The target is a DUF3024 domain-containing protein from the bacterium Saccharospirillum; DUF marks a domain of unknown function, and the sequence used may be one domain of a longer protein.

Target sequence: MSASVENPVTLPEFVRRQAEHSLARFLEHRRRGIELTGQLYKTALVIQQTTPHPLTRETVTLPIALLNWHEDRWRLYFRGTRGRWLRVPDSPELSRPEPLLDAVYDDQLGIFWRQ

The binder is an antibody Fv, a VH paired with a VL, and residues are numbered sequentially along each chain.

Starting design, VH and VL: VH: QVQLPESGPRLVKPSETLSLTCSVSGESIINYRNQWTWIRQHPGKGLEWIGNINGTGTTAYSPSLKTRLTISIDTSKNQFYLRLNSATAADTAVYYCAREREIRENGVNLGKVMDVWGQGTTVTVSS VL: DIVMTQSPLSLPVTPGEPASISCRSSQSLPESPFGNYVDWYLQKPGQSPQLLIYLASNRFSGVPDRFSGSGSGTYFTLKISRVEAEDVGVYYCMQSLQEPLTFGQGTKVEIK

Backbone model:
Amino acid sequence: MSASVENPVTLPEFVRRQAEHSLARFLEHRRRGIELTGQLYKTALVIQQTTPHPLTRETVTLPIALLNWHEDRWRLYFRGTRGRWLRVPDSPELSRPEPLLDAVYDDQLGIFWRQ
Amino acid sequence: QVQLPESGPRLVKPSETLSLTCSVSGESIINYRNQWTWIRQHPGKGLEWIGNINGTGTTAYSPSLKTRLTISIDTSKNQFYLRLNSATAADTAVYYCAREREIRENGVNLGKVMDVWGQGTTVTVSS
Amino acid sequence: DIVMTQSPLSLPVTPGEPASISCRSSQSLPESPFGNYVDWYLQKPGQSPQLLIYLASNRFSGVPDRFSGSGSGTYFTLKISRVEAEDVGVYYCMQSLQEPLTFGQGTKVEIK
Repeated sequence: MSASVENPVTLPEFVRRQAEHSLARFLEHRRRGIELTGQLYKTALVIQQTTPHPLTRETVTLPIALLNWHEDRWRLYFRGTRGRWLRVPDSPELSRPEPLLDAVYDDQLGIFWRQ
Repeated sequence: QVQLPESGPRLVKPSETLSLTCSVSGESIINYRNQWTWIRQHPGKGLEWIGNINGTGTTAYSPSLKTRLTISIDTSKNQFYLRLNSATAADTAVYYCAREREIRENGVNLGKVMDVWGQGTTVTVSS
Repeated sequence: DIVMTQSPLSLPVTPGEPASISCRSSQSLPESPFGNYVDWYLQKPGQSPQLLIYLASNRFSGVPDRFSGSGSGTYFTLKISRVEAEDVGVYYCMQSLQEPLTFGQGTKVEIK
């Protein structure tokens, strides 16, 4: 099955391999007491955090960051209220995902990690 | 299947409080993927968003209505409510409740949509 | 508030022919990787609204593929490639970017 304008484009093979490698390394650097997962979906690298629901105490998995491959560059998104994906202000567009993943890890603006 | 019947008085006198109930069946009202929404449609006109509430009680209100508006939730009854104080004829409308739900593919959240709507209930504000 | 303006407001159609409805936002809407924050609803006569298209171009489950959506920035379009009699009703665009959520005025589609 091939990609089209109405279907999401998948990552080029080189880019997919880079993203998988970078994601694996990123997940090795998790913060204490925070359970992280990640996955590739279409052209996006999605980072998720696991946290207890405040009322039910059930474990929920919440997306916190997304890197999207667009026009040969990675773009960094955060999750706003209402569950919207929004561009991180002043974030560069880069050919490699690692510096953007570093920005997620550092979270200098306090916009990715959930309590 | 999930259903959202609306209920409440069909006639409200001016200056009184318009009160409606949405009864949620087929799933828990505290499901973290959902928000619960009130929408109205004035006679012969389009749709107007009123506000919403999530399972933990966090609300958002239309600015034009917020001084008169309360949306609340009762998790034990699996219901959420609309209260609009100081009703006027301009509040005459069909009122809908709707579920705003996360759309997910392979566990990835794409966005939120109003995918289930109640049948609507007509409220007339008249002497 | 973001104002959504639909055109046309009334659209008489002949079955089998294409139809197009446009929606313009009062401000540019930022794009997510999964689409723009505009949804389309259809309200058939005597019924509640039903979702057709989300994030500008994604068909909701069960929606026929004759419906398609597109657009970015301030201009969005819903197209019906071959109108059927069951497609009559009022079509609404809605921006889902920010509260208050706002609908266009509606486009009434009816058979000539």

Every structure and every effect on binding described here is computed by a prediction model; nothing is measured, so the outcomes are best read as reasonable guesses.

The site is mostly β-strand, with a few loops at its edges. One part is greasy and aromatic, built from target Tyr41, Val46, Leu66, Tyr77 and Trp85. Beside it runs a strongly basic stretch, with target Arg79, Arg82 and Arg84. A third patch, around target His53 to Thr56 plus Val60 and Leu62, lies under the first two heavy-chain CDRs.

In the starting design, CDR-H3 covers much of the site. VH Glu100 and VH Glu102 form salt bridges with target Arg82 and Arg79, and VH Glu105 pairs with target Lys42 and hydrogen-bonds to target Tyr41. CDR-L1 supplies VL Pro33, Phe34 and Tyr37 to the greasy part, while CDR-L3 lies along target Arg82 and Arg84.

The first variant is VH Gly55Trp + VL Ser32Met, predicted to be neutral for binding, so the starting design stays the best. VH Gly55, in CDR-H2, only grazes target Leu55; the tryptophan lies against target His53 and Pro54. VL Ser32, in CDR-L1, has slight contact with target Tyr77 and Trp85, and methionine adds little more than a touch on Leu86. The extra heavy-chain contact brings no predicted gain, and the contacts don't show why.

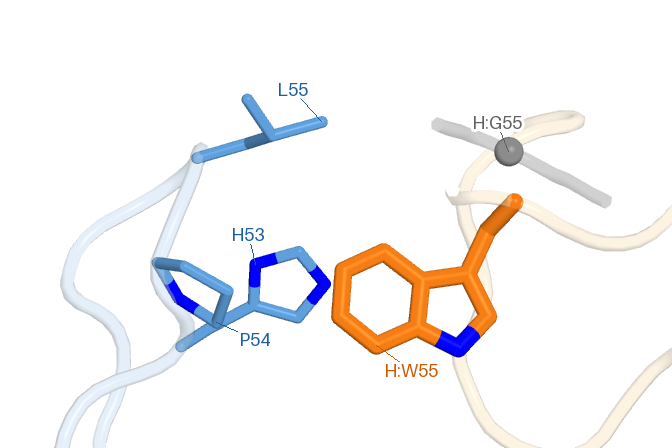
Close-up of VH Gly55Trp, with the old side chain in gray, the new one in orange, and target His53, Pro54 and Leu55 in blue. Throughout, dashed lines are the polar contacts of just the one model drawn; only those that persist from model to model count as bonds in the text.

Next is VL Ser96Phe. Its predicted affinity for the target is plainly lower than that of the best design so far, which is kept. VL Ser96 sits in CDR-L3, at the margin of target Arg82 and Arg84. The much larger phenylalanine keeps only a faint contact with Arg84. Elsewhere, the VH Glu102 salt bridge with target Arg79 disappears, as does the contact between VH Lys112 and target Arg82. A likely reason is that the bulky ring disturbs its surroundings without finding a partner of its own.

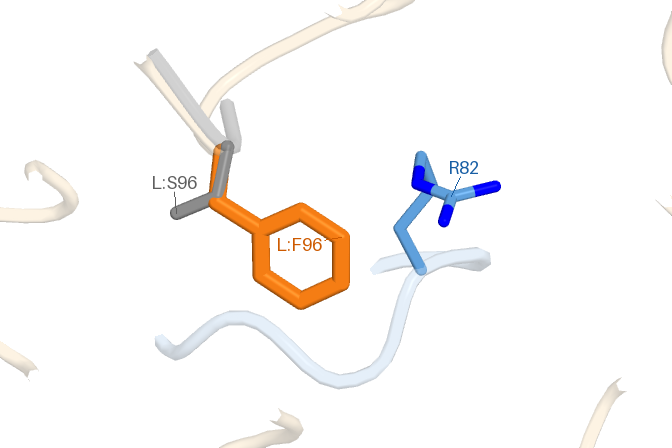
Close-up of VL Ser96Phe beside target Arg82.

The following variant joins two CDR-L1 substitutions, VL Pro33Met + Tyr37Phe. Its interaction with the target is predicted to suffer badly, and the best design so far is unchanged. VL Pro33 rests on target Leu66, Asn68 and Tyr77; methionine keeps the first two and loses the tyrosine. VL Tyr37 touches target Arg84 and hydrogen-bonds to the backbone of target Trp85. Phenylalanine has no hydroxyl, so it keeps the arginine contact but not the hydrogen bond. That loss probably matters, though the pair doesn't separate the two effects.

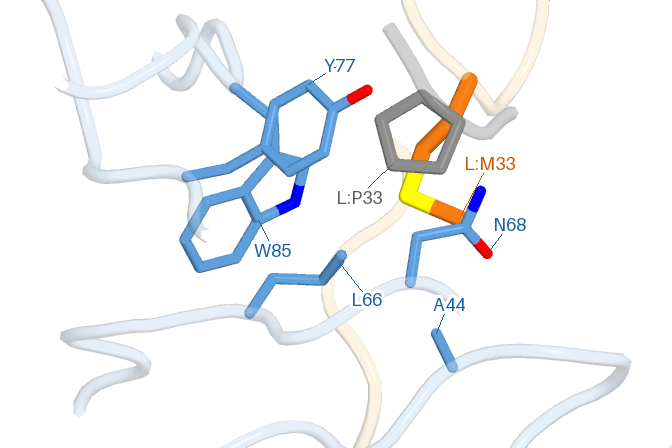
Close-up of VL Pro33Met with target Ala44, Leu66, Asn68, Tyr77 and Trp85.

VL Pro33Ser tests the same proline alone. The predicted affinity goes down plainly, and the substitution is not carried forward. Serine still meets target Asn68 but gives up Leu66 and Tyr77. A small polar side chain probably suits these greasy neighbors less well than proline does.

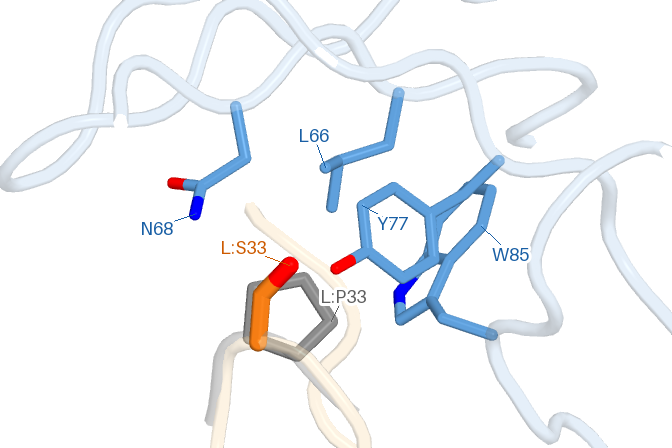
Close-up of VL Pro33Ser with target Leu66, Asn68, Tyr77 and Trp85.

The next variant is VL Phe34Ser, predicted to be strongly destabilizing for binding; the best design so far stands. VL Phe34 is the CDR-L1 residue that reaches target Tyr41, Leu66 and Trp85 together. The model can't place the serine reliably, so its contacts can't be read. The simplest inference is that serine is too small and too polar to replace an aromatic ring here.

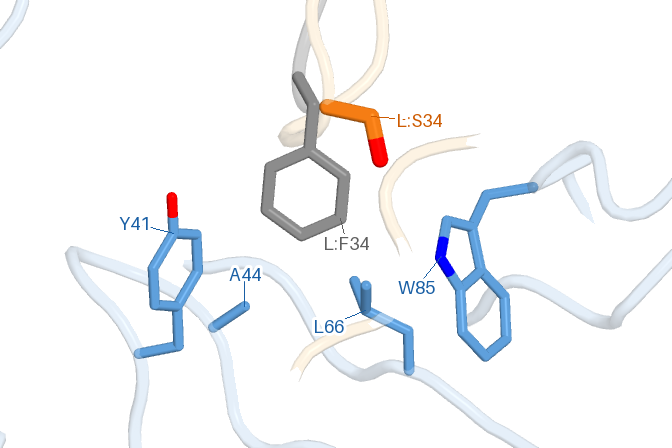
Close-up of VL Phe34Ser with target Tyr41, Ala44, Leu66 and Trp85.

VL Tyr37Arg comes next, and its predicted affinity is far lower than that of the best design so far, which remains in place. The tyrosine's partners are target Arg84 and the backbone of Trp85. The arginine's position is uncertain in the model, but it puts a positive charge beside a target arginine, where repulsion is a reasonable explanation.

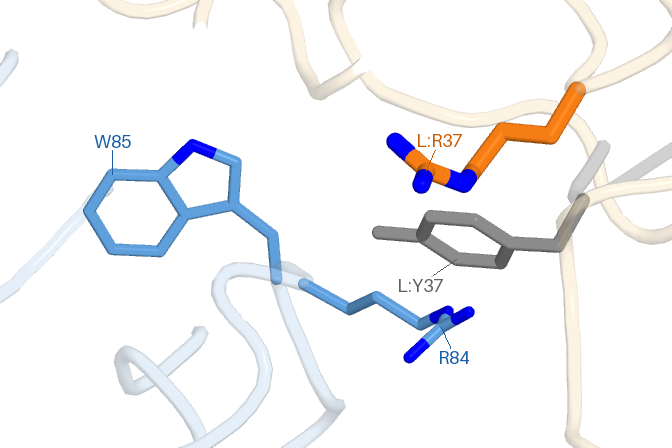
Close-up of VL Tyr37Arg with target Arg84 and Trp85.

In VH Glu102Tyr + VL Leu101Tyr, the predicted interaction with the target suffers greatly, and neither substitution is kept. VH Glu102, in CDR-H3, forms the salt bridge with target Arg79, while VL Leu101, in CDR-L3, lies against target Arg82. Neither new tyrosine has a dependable modelled position. Tyrosine carries no negative charge to pair with Arg79, which may account for part of the drop, but the two changes can't be told apart.

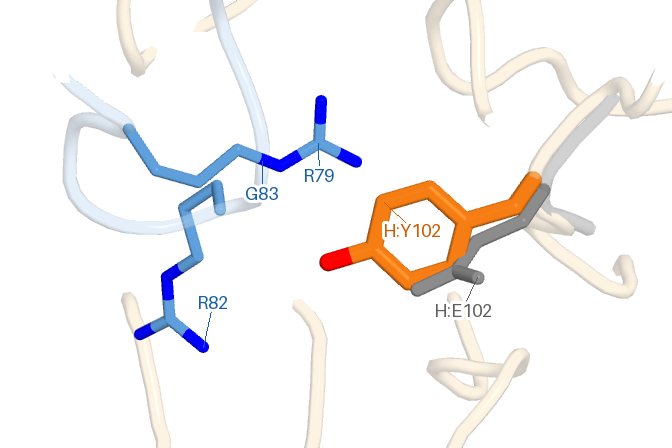
Close-up of VH Glu102Tyr with target Arg79, Arg82 and Gly83.

For VH Tyr32Ser + VL Leu97Phe, the predicted affinity again goes down plainly, leaving the best design so far as it was. VH Tyr32, in CDR-H1, covers target His53, Val60 and Leu62; serine has no lasting contact with the target. VL Phe97 keeps the backbone hydrogen bond to target Arg84 and adds side-chain contact with it. The lost tyrosine contacts are the likelier cause, though the variant doesn't isolate them.

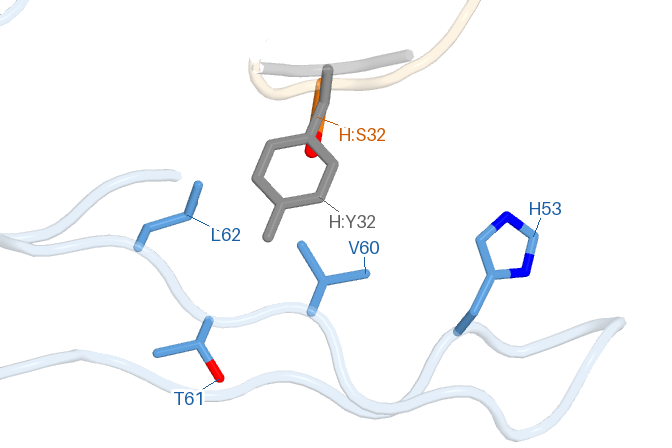
Close-up of VH Tyr32Ser with target His53, Val60, Thr61 and Leu62.

VH Lys112Leu, in CDR-H3, is predicted to be plainly stabilizing for binding, and it becomes the best design so far. Lysine and leucine both lie against target Arg82, but leucine does so without a positive charge, so relief of repulsion is a plausible reason. Nearby, VH Asn106 gains a hydrogen bond to the backbone of target Glu6, and VH Asn109 moves from target Arg79 to Pro63.

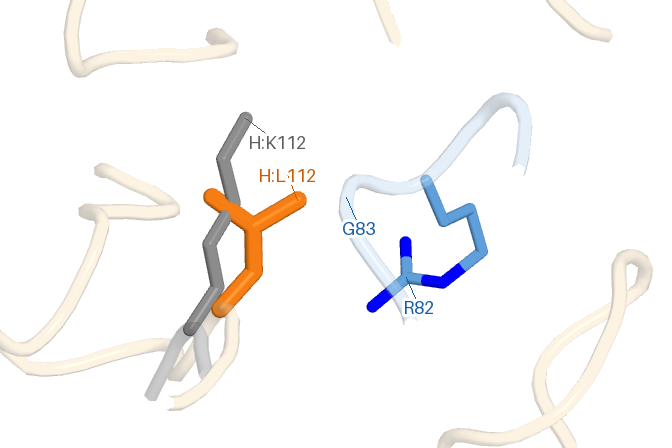
Close-up of VH Lys112Leu with target Arg82 and Gly83.

Built on that, VH Glu100Asp + Arg104Gln has a plainly higher predicted affinity than the best design so far and takes its place. VH Asp100 keeps the salt bridge with target Arg82. VH Arg104 only brushes target Thr61, and glutamine has no steady contact. The backbone of VH Leu112 now hydrogen-bonds to target Arg82, while VH Asn106 loses its bond to Glu6 and VL Glu99 loses its contact with Arg82. The new backbone bonds may help, but the share of each substitution is unknown.

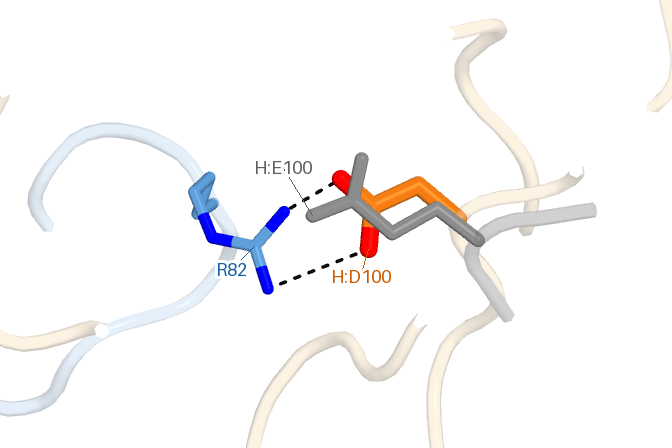
Close-up of VH Glu100Asp beside target Arg82.

With VH Thr56Ile, the interaction with the target is predicted to be essentially unaffected, so the substitution is not adopted. VH Thr56, in CDR-H2, rests on target Leu55. Isoleucine touches Leu55 and Pro54 only lightly, and VH Tyr32 loses its contact with His53. A greasier side chain gains no hold here, yet the model sees little cost.

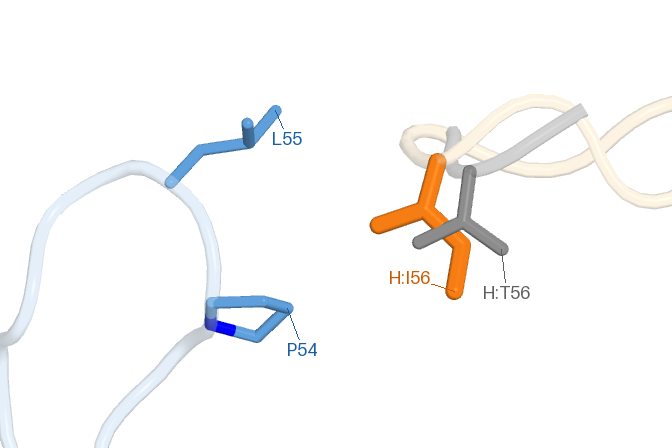
Close-up of VH Thr56Ile with target Pro54 and Leu55.

The next variant changes two CDR-L1 positions, VL Glu31Pro + Asn36Thr. The predicted affinity goes up plainly, and this becomes the best design so far. VL residue 31 just grazes target Tyr77 before and after, and residue 36 has no steady target contact either way. The contacts therefore don't explain the gain. An effect on the loop itself is possible, but nothing here shows it.

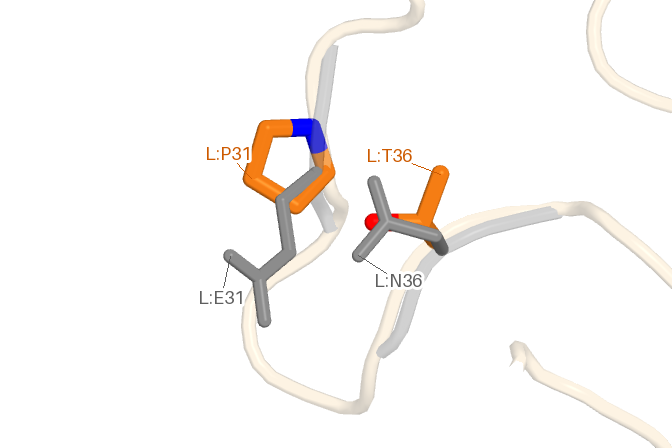
Close-up of VL Glu31Pro and Asn36Thr, with no target residue near enough to be drawn.

VL Phe34Leu + Gln98Asn is predicted to be plainly destabilizing for binding, and the best design so far is kept. VL Leu34 still reaches target Tyr41, Leu66 and Trp85, and residue 98 touches target Arg84 only lightly in either form. The contact lists hardly explain the drop. Leucine's lack of an aromatic ring may contribute, but the paired change leaves that open.

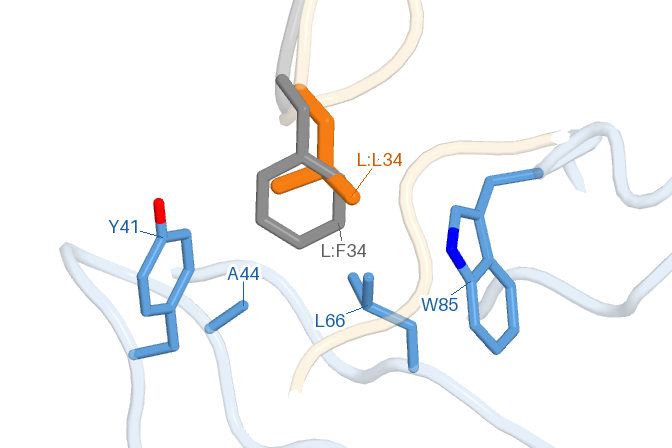
Close-up of VL Phe34Leu with target Tyr41, Ala44, Leu66 and Trp85.

VH Ile30Thr + Ala60Glu has a predicted affinity similar to that of the best design so far, which stays as it is. VH Ile30, in CDR-H1, covers target Leu55 and Thr56; threonine loses steady contact with both. VH Glu60, in CDR-H2, gains a slight touch on target Thr81, and VL Glu99 forms a salt bridge with target Arg84. These gains may offset the loss, but the pair can't confirm it.

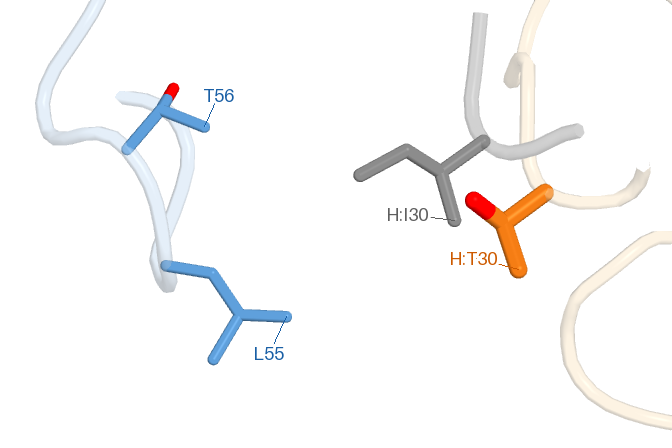
Close-up of VH Ile30Thr with target Leu55 and Thr56.

In VH Val113Tyr + VL Tyr37Trp, the predicted interaction suffers severely, and neither change is carried forward. VH Val113 only brushes target Arg82, and tyrosine has no steady contact. VL Trp37 lies against target Arg84 and Trp85 but loses the hydrogen bond to the Trp85 backbone. The backbone bonds from VH Leu112 to Arg82 vanish too. Lost hydrogen bonding is a fair inference, with no way to assign it to one substitution.

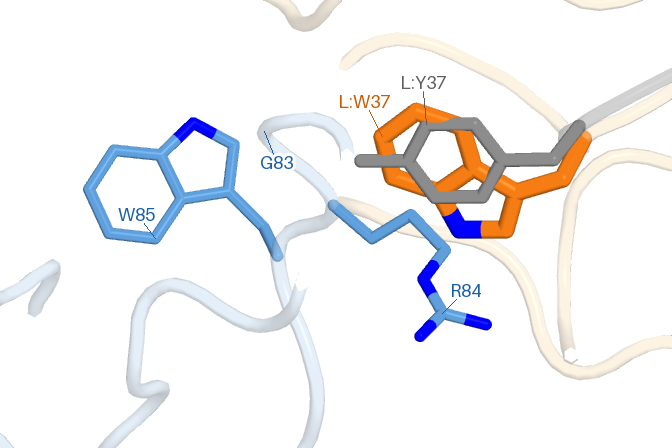
Close-up of VL Tyr37Trp with target Gly83, Arg84 and Trp85.

The last variant is VL Tyr37Arg + Leu97Glu, and its predicted affinity goes down plainly, so it is not adopted. VL Arg37 touches target Arg84 but lacks the tyrosine's hydrogen bond to Trp85. VL Glu97 keeps the backbone hydrogen bond to Arg84 and gains no salt bridge. An acid placed nearby apparently doesn't make up for losing the tyrosine.

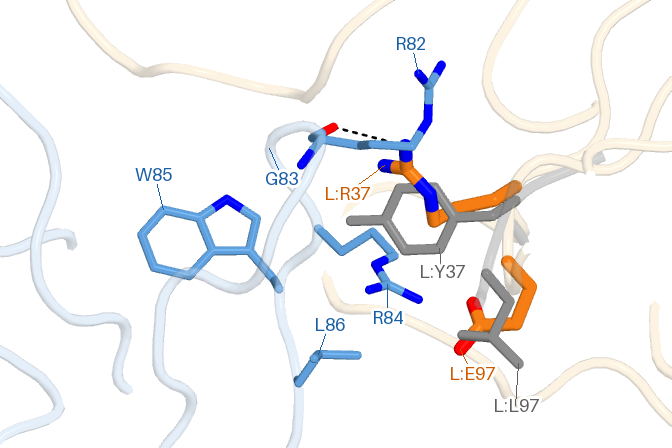
Close-up of VL Tyr37Arg and Leu97Glu with target Arg82, Gly83, Arg84, Trp85 and Leu86.

The best design overall therefore carries VH Glu100Asp, Arg104Gln and Lys112Leu with VL Glu31Pro and Asn36Thr. Its predicted affinity is far higher than that of the starting design, and its modelled interface is confident.

Final design, VH and VL: VH: QVQLPESGPRLVKPSETLSLTCSVSGESIINYRNQWTWIRQHPGKGLEWIGNINGTGTTAYSPSLKTRLTISIDTSKNQFYLRLNSATAADTAVYYCARDREIQENGVNLGLVMDVWGQGTTVTVSS VL: DIVMTQSPLSLPVTPGEPASISCRSSQSLPPSPFGTYVDWYLQKPGQSPQLLIYLASNRFSGVPDRFSGSGSGTYFTLKISRVEAEDVGVYYCMQSLQEPLTFGQGTKVEIK

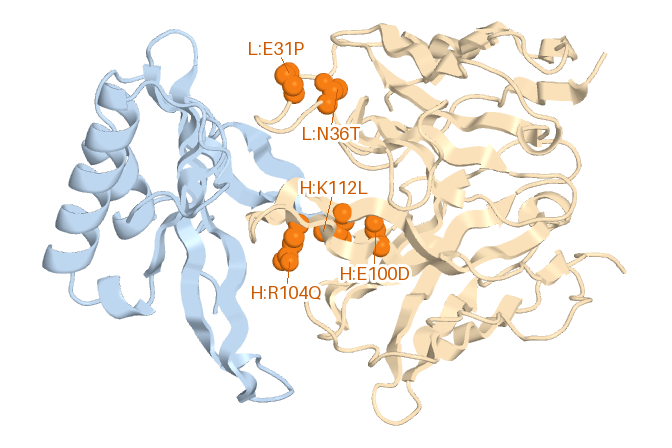
The whole final complex, with the target pale blue, the binder pale orange, and the side chains that differ from the start shown as orange spheres.

For this target, the predictions favor a greasy, aromatic CDR-L1. VL Phe34 fills the area around target Tyr41, Leu66 and Trp85: serine fares far worse, and leucine, tested only alongside another change, also falls short. VL Pro33 suits target Leu66 and Tyr77 better than serine does. VL Tyr37 seems to need both its ring and its hydroxyl, since phenylalanine, tryptophan and arginine all lose the hydrogen bond to Trp85 and all fare worse, although only arginine is tested alone.

Against the target's arginines, the predictions favor acids and uncharged side chains over basic ones. An acid at VH 100 keeps the salt bridge with Arg82, VH Glu102 pairs with Arg79, and leucine at VH 112 does better than lysine. Acids aren't a cure-all, as VL Leu97Glu shows no new salt bridge. VH Tyr32 looks worth keeping for His53, Val60 and Leu62, though its one test is a paired change.

What to avoid is bulk at VL Ser96, small polar residues at VL 33 and 34, and positive charge facing Arg82 or Arg84. The edge near target Pro54 to Thr56 looks forgiving: changes at VH 30, 55 and 56 leave predicted binding about the same, so extra contact there seems to buy little. The gain from VL Glu31Pro + Asn36Thr is a reminder that a helpful change may leave no trace in the contacts.